A minibinder against a DUF6246 family protein

The starting design was a 90-residue minibinder that lay against a DUF6246 family protein from Orbaceae, touching it with both strands and helices. All structures and binding effects described here were computed rather than measured, and may be mistaken.

Target sequence: MIRTDIGEIAISIKKNGTLSCKNIDYVFTPSFDNLSKLGEPSEMVNAYVVLLSNDAYEVVTRLTEPNEYIIQYVEEKFLLQLATAKKILKCCCSEDVSPLIGTRNKSGLMQNQDILLIARSLLDYGVAGRAKIRISQRNENKTYSSEFKISDYINNARVHLGLSLDEAKKLTMTEYILLMANKYPDNEGLTSQEYDAVVASYKQRRAEQLKQAEKSI

Starting design: MEEEIEKLAKEMGVLEEDETIEEFYDKKASDDDDDDEVKILIKPKDGEKKILKKYKVRKVRKKIKKLIIEKLSKDKRGRLVALLLIFLYL

Folding the sequences together gives this model.
């Protein structure tokens, strides 16, 4: 698991050619506007489910007598995870990431394990934060679990944090949650202890989501 | 995950008993001093970036892939393990 404050990851390429040494920098930001590029609200939830699945990994490490269907299943799941991860990286970087992740005809410079790792981290910081932690949340609207409506979070940031559209759309979910918690510390906000409890609840929910993803299949 | 993969690779004869996956891939790829380098960094909002992971790009991917296939593609279990190793680390 990658630990950072707002979810940003940088990747630096050092080209050690005989004529020059050149650094190329890529910054990945799991902001609301970047993640909205993935598509419809349900596509974000589906991407998260796909990337958290360990099903194919467990088949390889546990099953001693696979058949051809199982081998094909594992390959298809690996390719789906990789394609999904590459889409997340493309969405979260303003530069062309083809040198890192490759094209159909050309291998990229990153190992697939790292492409998966970074994509999972970007979704953790850009999606797993739940704006509903501060309210009675589980029984209010179950459709939230099947969709991730970025526009709602952007609008709430504009209304409650006084941010411009440009500022609100550049927040990560983790940033949004922390700002909302800080904005409301008194009266209707959180004490330091309540803030710590919200953070602990967020971490517990994330751990439970990972356990549920591990039990798929 | 990585520990289970290393155990499996040792069981299947790809890794030596005291060898890690990283050592296996680095040893087979180690002869090129001019390889491009990838650094993965944590970027805090304020402050300096921290290196999470750094490695040289492996130019001998075909050679390593061929070796893994030779060691493992005798039966369906071996093919499945080879698929995992090639997918994740190449």
């Amino acid at each position: 698991m990658i630990r950072t404050d707002i979810g940003e990851i940088a990747i630096s390429i050092k080209k050690n050619g005989t004529l020059s040494c050149k650094n190329i920098d890529y910054v990945f930001t799991p902001s609301f506007d970047n993640l909205s590029k993935l598509g419809e609200p349900s596509e974000m939830v589906n991407a998260y489910v796909v990337l958290l699945s360990n099903d194919a990994y467990e088949v390889v490490t546990r099953l001693t007598e696979p058949n051809e269907y199982i081998i094909q299943y594992v390959e298809e799941k690996f390719l789906l995870q990789l394609a999904t991860a590459k889409k997340i990286l493309k969405c979260c970087c303003s530069e062309d990431v083809s040198p890192l992740i490759g094209t159909r005809n050309k291998s990229g410079l990153m190992q697939n394990q790292d492409i998966l790792l970074i994509a999972r981290s970007l979704l953790d910081y850009g999606v797993a934060g739940r704006a509903k932690i501060r309210i009675s949340q589980r029984n209010e609207n179950k459709t939230y679990s099947s969709e991730f409506k970025i526009s709602d979070y952007i609008n709430n940031a504009r209304v409650h944090l006084g941010l411009s559209l440009d500022e609100a759309k550049k927040l990560t979910m983790t940033e949004y949650i922390l700002l909302m918690a800080n904005k409301y510390p008194d009266n209707e906000g959180l004490t330091s202890q309540e803030y710590d409890a919200v953070v602990a609840s967020y971490k517990q929910r994330r751990a439970e989501q990972l356990k549920q993803a591990e039990k798929s299949i | 995950m990585e520990e289970e993969i290393e155990k499996l690779a040792k069981e299947m004869g790809v890794l030596e008993e005291d060898e890690t996956i990283e050592e296996f891939y680095d040893k087979k790829a180690s002869d090129d001093d001019d390889d491009d380098e990838v650094k993965i960094l944590i970027k805090p909002k304020d402050g300096e970036k921290k290196i999470l992971k750094k490695y040289k790009v492996r130019k001998v991917r075909k050679k390593i892939k061929k070796l893994i296939i030779e060691k493992l593609s005798k039966d369906k279990r071996g093919r499945l393990v080879a698929l995992l190793l090639i997918f994740l680390y190449l």

The binder's first strand paired, backbone to backbone, with the target's E8 to K14 stretch. Its second strand brought K53 and Y55 to target D114. Its last helix laid L80, L83, L84 and F87 on a largely nonpolar surface that included target V60, I71, V74 and F78, while its first helix rested against target Y57. Each variant carried mutations in the binder and was compared with the template, the best design up to that point.

1. With K43P, P44L and V57S, the first variant was expected to be a much stronger binder than the start. Binder K43 had formed a salt bridge and backbone pairing with target E8. Proline, which has no amide hydrogen to donate, instead nestled against target T4, G7, I9 and Y125, suggesting that a compact ring suited the strand's end. Binder L44 only grazed the target, and S57 gave up valine's contact with target L109. No mutation could be credited alone, and all three entered the template.

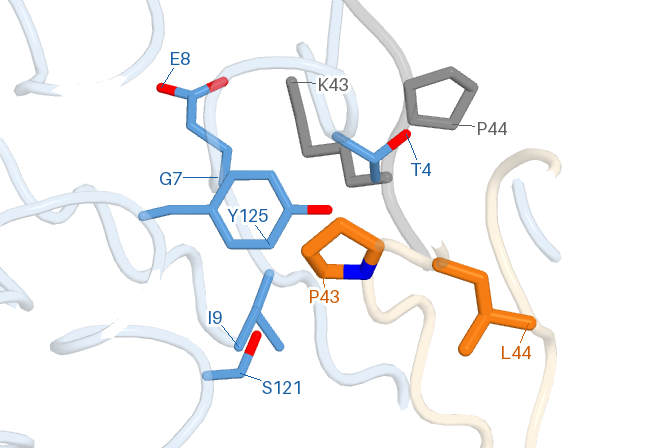
K43P and P44L near target T4, E8, I9 and Y125, with the old binder overlaid on the new pose, old side chains gray, new ones orange and target residues blue. Only one of the repeated predictions is pictured each time, with dashes for its possible hydrogen bonds; the text follows the consensus of the predictions, so the two can differ.

2. D46T, R61S and F87M gave what was expected to be a much weaker binder. The binder shifted, and its S61 lacked arginine's hydrogen bonds to the target's S107 to L109 loop. Flexible methionine kept the contact with target F78 but left L82 and L116, which the phenyl ring had reached. Binder position 46 made no lasting contact either way.

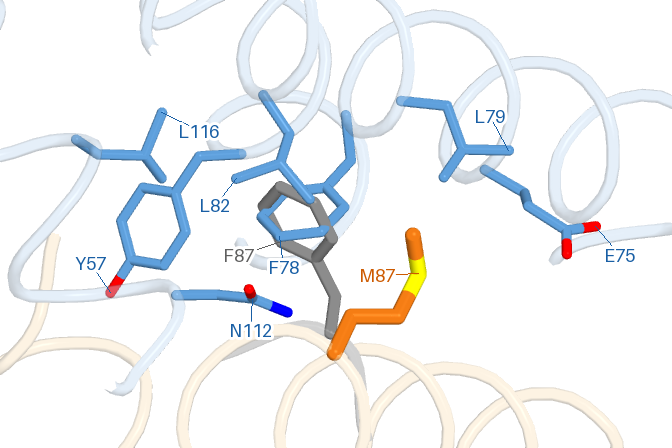
F87M beside target E75, F78, L82 and L116.

3. A much weaker binder was also expected from E37Y, L80W and L83Y. Binder Y37 kept its backbone pairing but forfeited the salt bridge to target K14. Tryptophan touched the same target residues as leucine had, so its bulk found no new partner. Binder Y83 retained target E75 but lost V74 and F78, perhaps fitting that surface less well than a branched leucine.

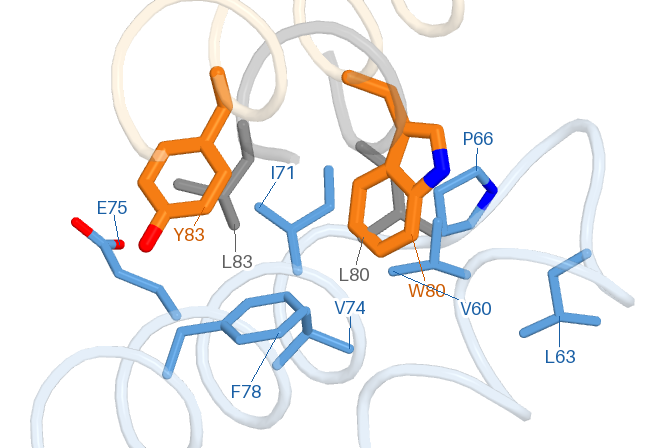
L80W and L83Y against target V60, I71, V74, E75 and F78.

4. The variant carrying I42R, K45R and Y55F was expected to be a much weaker binder. Binder I42 had sat among target I9, L117, I118 and S121, a mostly nonpolar site ill suited to a charge, and arginine kept only I9. Without its hydroxyl, binder residue 55 lost the hydrogen bond to target D114 and the contact with Q111. Binder position 45 remained peripheral.

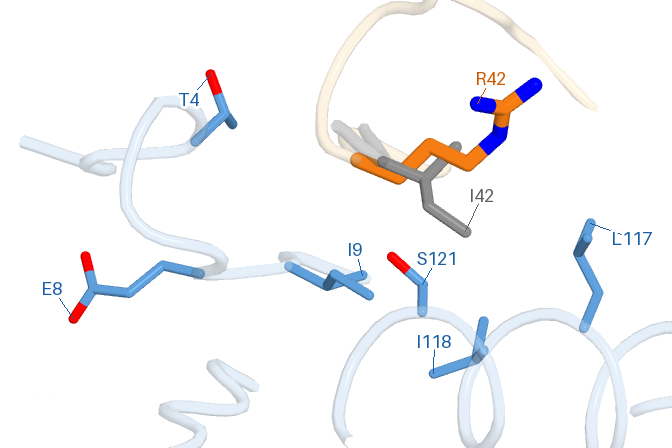
I42R near target I9, L117, I118 and S121.

5. I42L, Y55F and L83V were together expected to make a weaker binder. Leucine, although an isomer of isoleucine, no longer reached target I118 or S121. Binder F55 again lacked the bond to target D114, and the shorter V83 fell away from target V74. Each conservative change thus shed contacts, suggesting that shape and polar groups mattered alongside hydrophobicity.

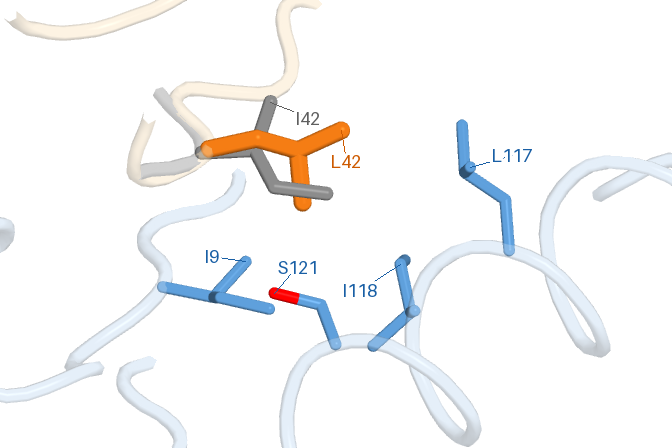
I42L near target I9, L117, I118 and S121.

6. Combining K39L with L90N produced what was expected to be a stronger binder. Like lysine, binder L39 paired with the backbone of target S12 and leaned on target L19. A nonpolar side chain may have suited that neighbor better, but the unchanged partners left the gain unexplained. Binder residue 90 had no stable contact before or after. Both mutations joined the template.

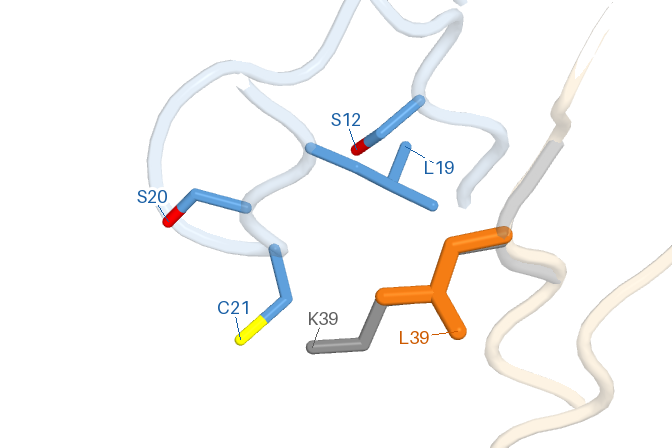
K39L beside target S12 and L19.

7. For L84A, F87H and Y89L, the expectation was a weaker binder. Alanine still touched target V60 and F78, and now Y57, but had less surface to bury. Histidine gained a hydrogen bond to target Q81 while losing L82, possibly a poor trade at a largely nonpolar site. Binder L89 kept its backbone bond to target Q111 but lacked tyrosine's packing on Q113.

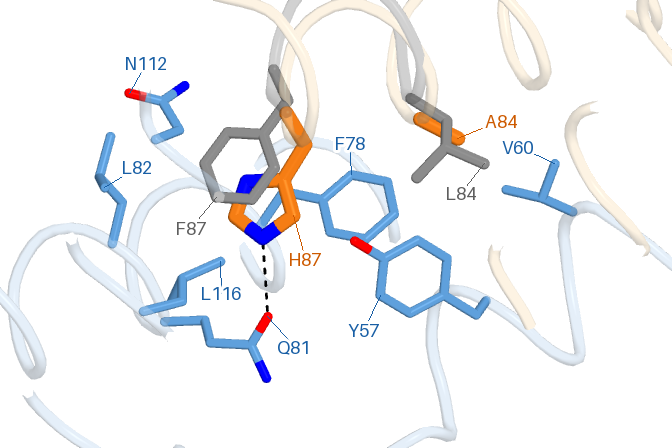
F87H and L84A among target V60, F78, Q81 and L82.

8. The pair I42V and Y89L was expected to give a weaker binder. Valine, just one carbon smaller than isoleucine, held target I9 but lost L117, I118 and S121, as though it underfilled the site. Binder L89 again missed target Q113. New hydrogen bonds from binder R77 to the target backbone apparently did not compensate.

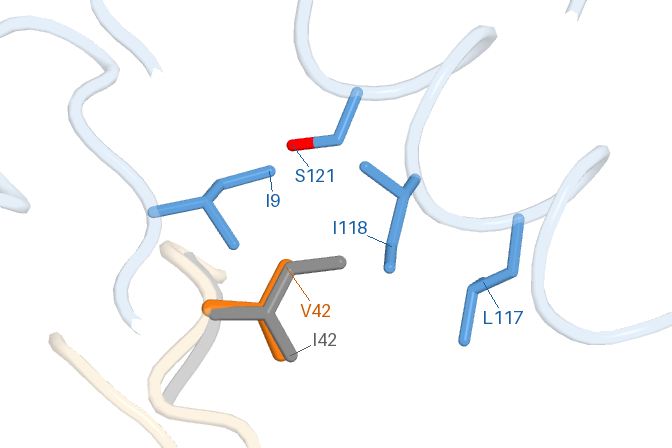
I42V near target I9, L117, I118 and S121.

9. With E4K, L39E and P43H, a weaker binder was expected. Binder K4 lost glutamate's hydrogen bond and packing with target Y57, and the strand slipped two residues out of register. Binder E39 now paired with target K14 and formed a salt bridge to it, while H43 paired with target A10, away from the proline's niche. These new contacts replaced existing ones, including those of binder E37 with target K14.

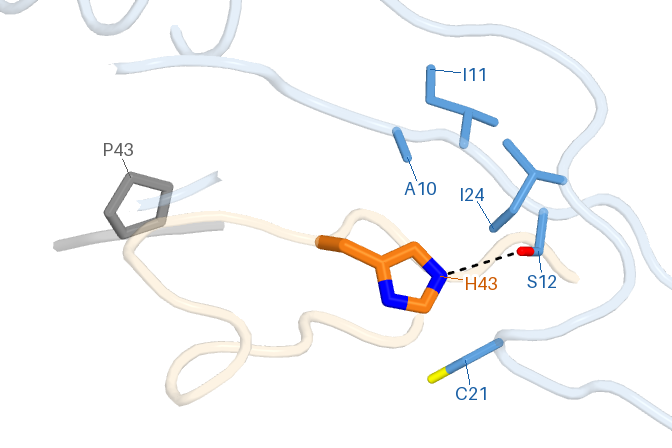
P43H near target A10, S12 and C21, with the old binder overlaid on the new pose.

10. L41N and Y89L were expected to yield a weaker binder. Asparagine preserved the backbone pairing with target A10 but not leucine's packing on it, so the side chain probably contributed beyond the main chain. Binder L89 once more lacked contact with target Q113, leaving the cause shared or uncertain.

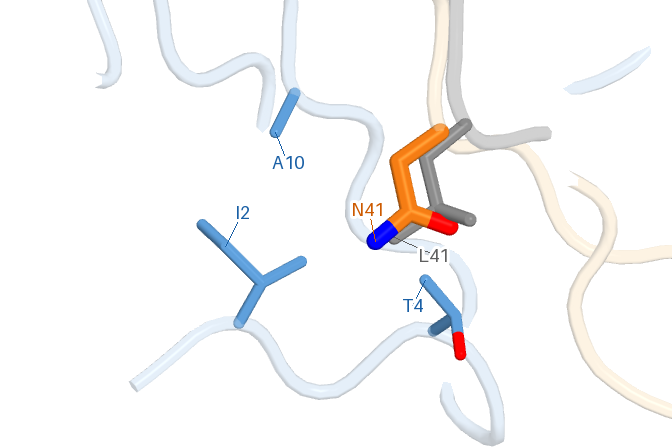
L41N beside target A10.

11. The set Y55R, R61Y and F87V was expected to make a much weaker binder. In a shifted pose, binder R55 hydrogen-bonded along the target's G108 to N112 stretch, but lost tyrosine's packing and its bond to target D114. Binder Y61 lacked arginine's bond to target G108. Small V87 still touched target F78 but could not span to L82 and L116.

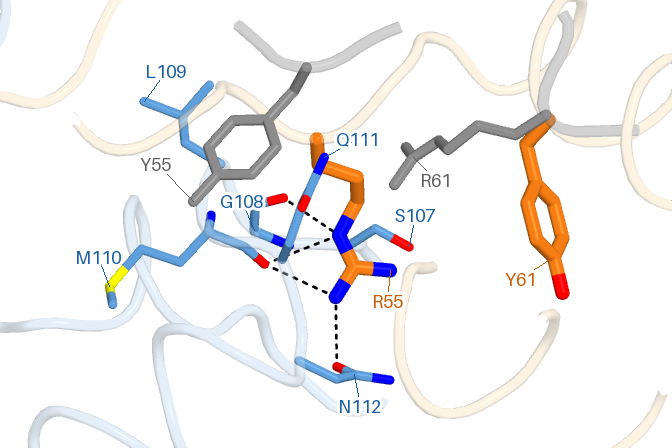
Y55R and R61Y along target S107 to N112, with the old binder overlaid on the new pose.

12. A weaker binder was expected from E48S, K53R and L83A. Serine lost glutamate's hydrogen bond to target T4, and alanine scarcely reached target E75 and F78. Binder R53 conserved the salt bridge to target D114 and added contact with Q113, making it the least obvious culprit. The binder moved and its strand slipped register, although that strand carried no new mutation.

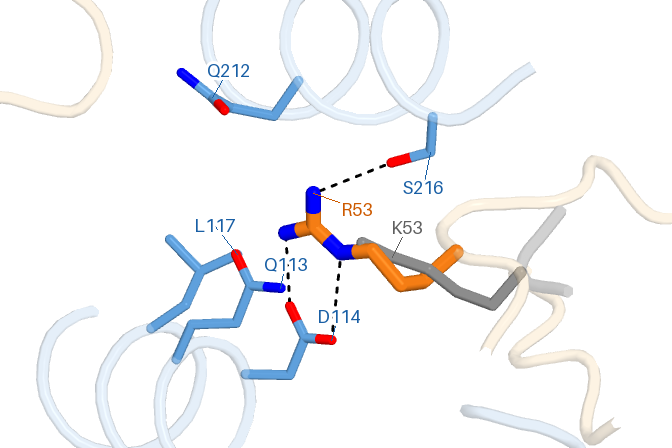
K53R near target Q113 and D114, with the old binder overlaid on the new pose.

13. L39F, I40Y and P43Y resulted in what was expected to be a weaker binder. The pose and strand register changed again, with binder F39 pairing with target K14 and Y43 with target A10. Binder Y40 left target I11 for L109, M110 and a hydrogen bond to D114. The aromatic rings may have been too bulky for the original arrangement, and the proline's packing was lost.

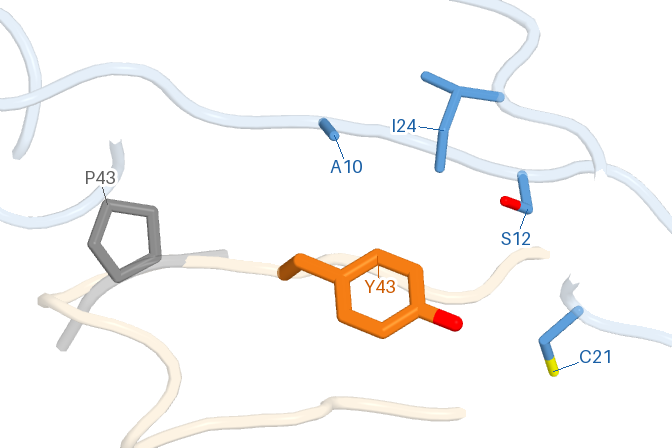
P43Y near target A10, S12 and C21, with the old binder overlaid on the new pose.

14. The variant with M1V, L84I and L88I was expected to be a weaker binder. Each new residue kept its predecessor's partners, and both isoleucines added target Y57, although binder F87 lost its packing on target N112. The contacts offered little explanation. The lower helix propensity of beta-branched isoleucine was one possible cause.

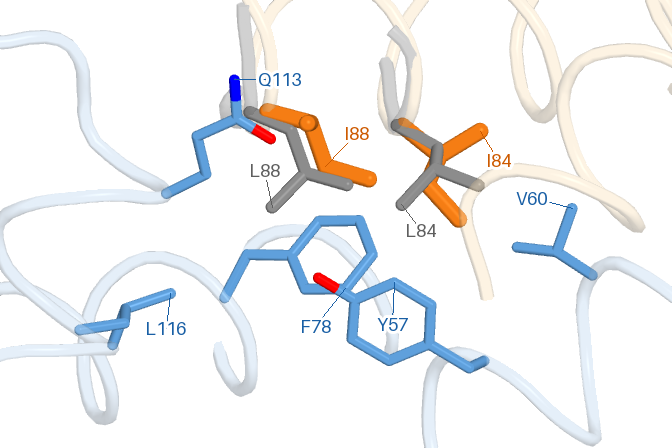
L88I and L84I near target Y57, V60, F78 and Q113.

15. L39Q, Y55R and L83R were expected to give a much weaker binder. Glutamine kept the backbone pairing with target S12 but left L19. Binder R55 again bonded to the target loop rather than to D114. Binder R83 formed a salt bridge with target E75 at the expense of V74 and F78, suggesting that charge pairing was a poor substitute for nonpolar packing.

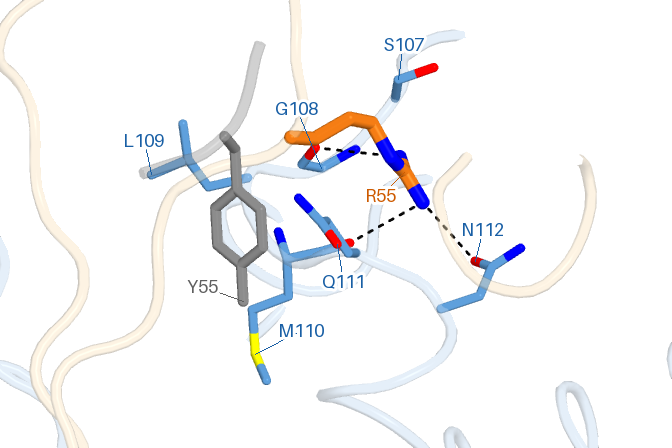
Y55R along target S107 to N112, with the old binder overlaid on the new pose.

16. With D36Y, I40L and R79Y, the expectation was a weaker binder. Binder Y36 touched target L109 as aspartate had, and L40 added target I118 to its contact with I11. Binder Y79 stayed on target I71 but exchanged the salt bridge with target E68 for a hydrogen bond to E75. That exchange, or the lost contact between binder V38 and target L109, may have outweighed the added packing.

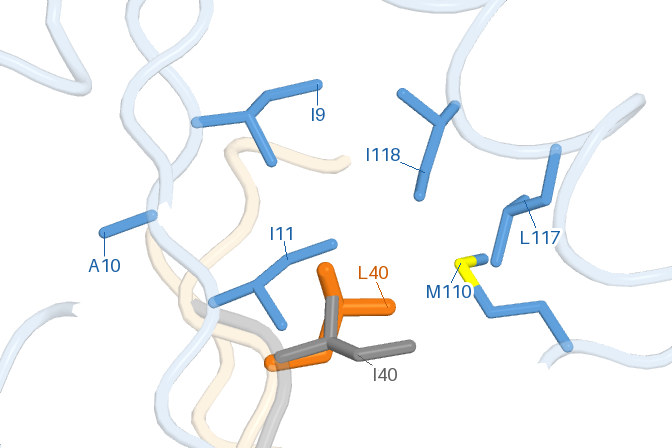
I40L near target I11 and I118.

The best design overall was variant 6, which carried K39L, K43P, P44L, V57S and L90N. It was expected to be a much stronger binder than the start, and its interface was modelled with confidence.

Final design: MEEEIEKLAKEMGVLEEDETIEEFYDKKASDDDDDDEVLILIPLKDGEKKILKKYKSRKVRKKIKKLIIEKLSKDKRGRLVALLLIFLYN

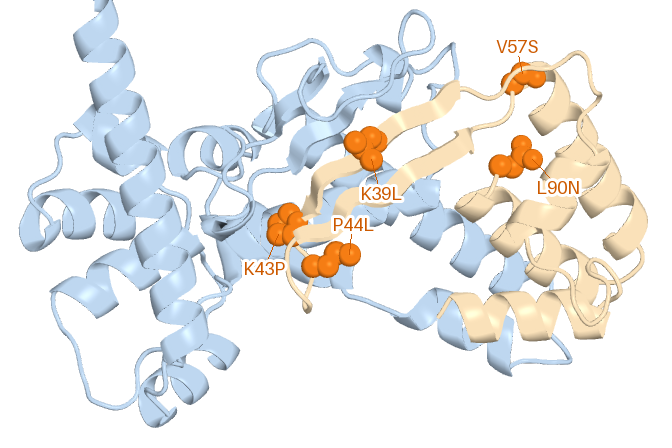
The whole final complex, with the target pale blue, the binder pale orange and side chains that differ from the start as orange spheres.

Because mutations always came in groups, the preference at any single position remained an inference. The predictions favored a binder strand held in register with target A10, S12 and K14, with glutamate at binder position 37 and leucines at 39 and 41. They favored isoleucine at 42 to fill the site between target I9, L117 and I118, and proline at 43 against target Y125. On the binder's last helix, they favored leucines at 80, 83 and 84 and phenylalanine at 87, covering the target surface around V60, V74 and F78, with tyrosine at 89 on target Q113.

Around this core, the predictions favored binder side chains with specific polar partners: Y55 and a positive charge at 53 for target D114, R61 for the target loop at G108, R79 for target E68, and glutamates at 4 and 48 for target Y57 and T4. They disfavored charged, smaller or differently shaped residues at binder positions 42, 83 and 87, loss of the tyrosine at 55, extra aromatic bulk along the paired strand, and new hydrogen bonds gained at the cost of nonpolar packing.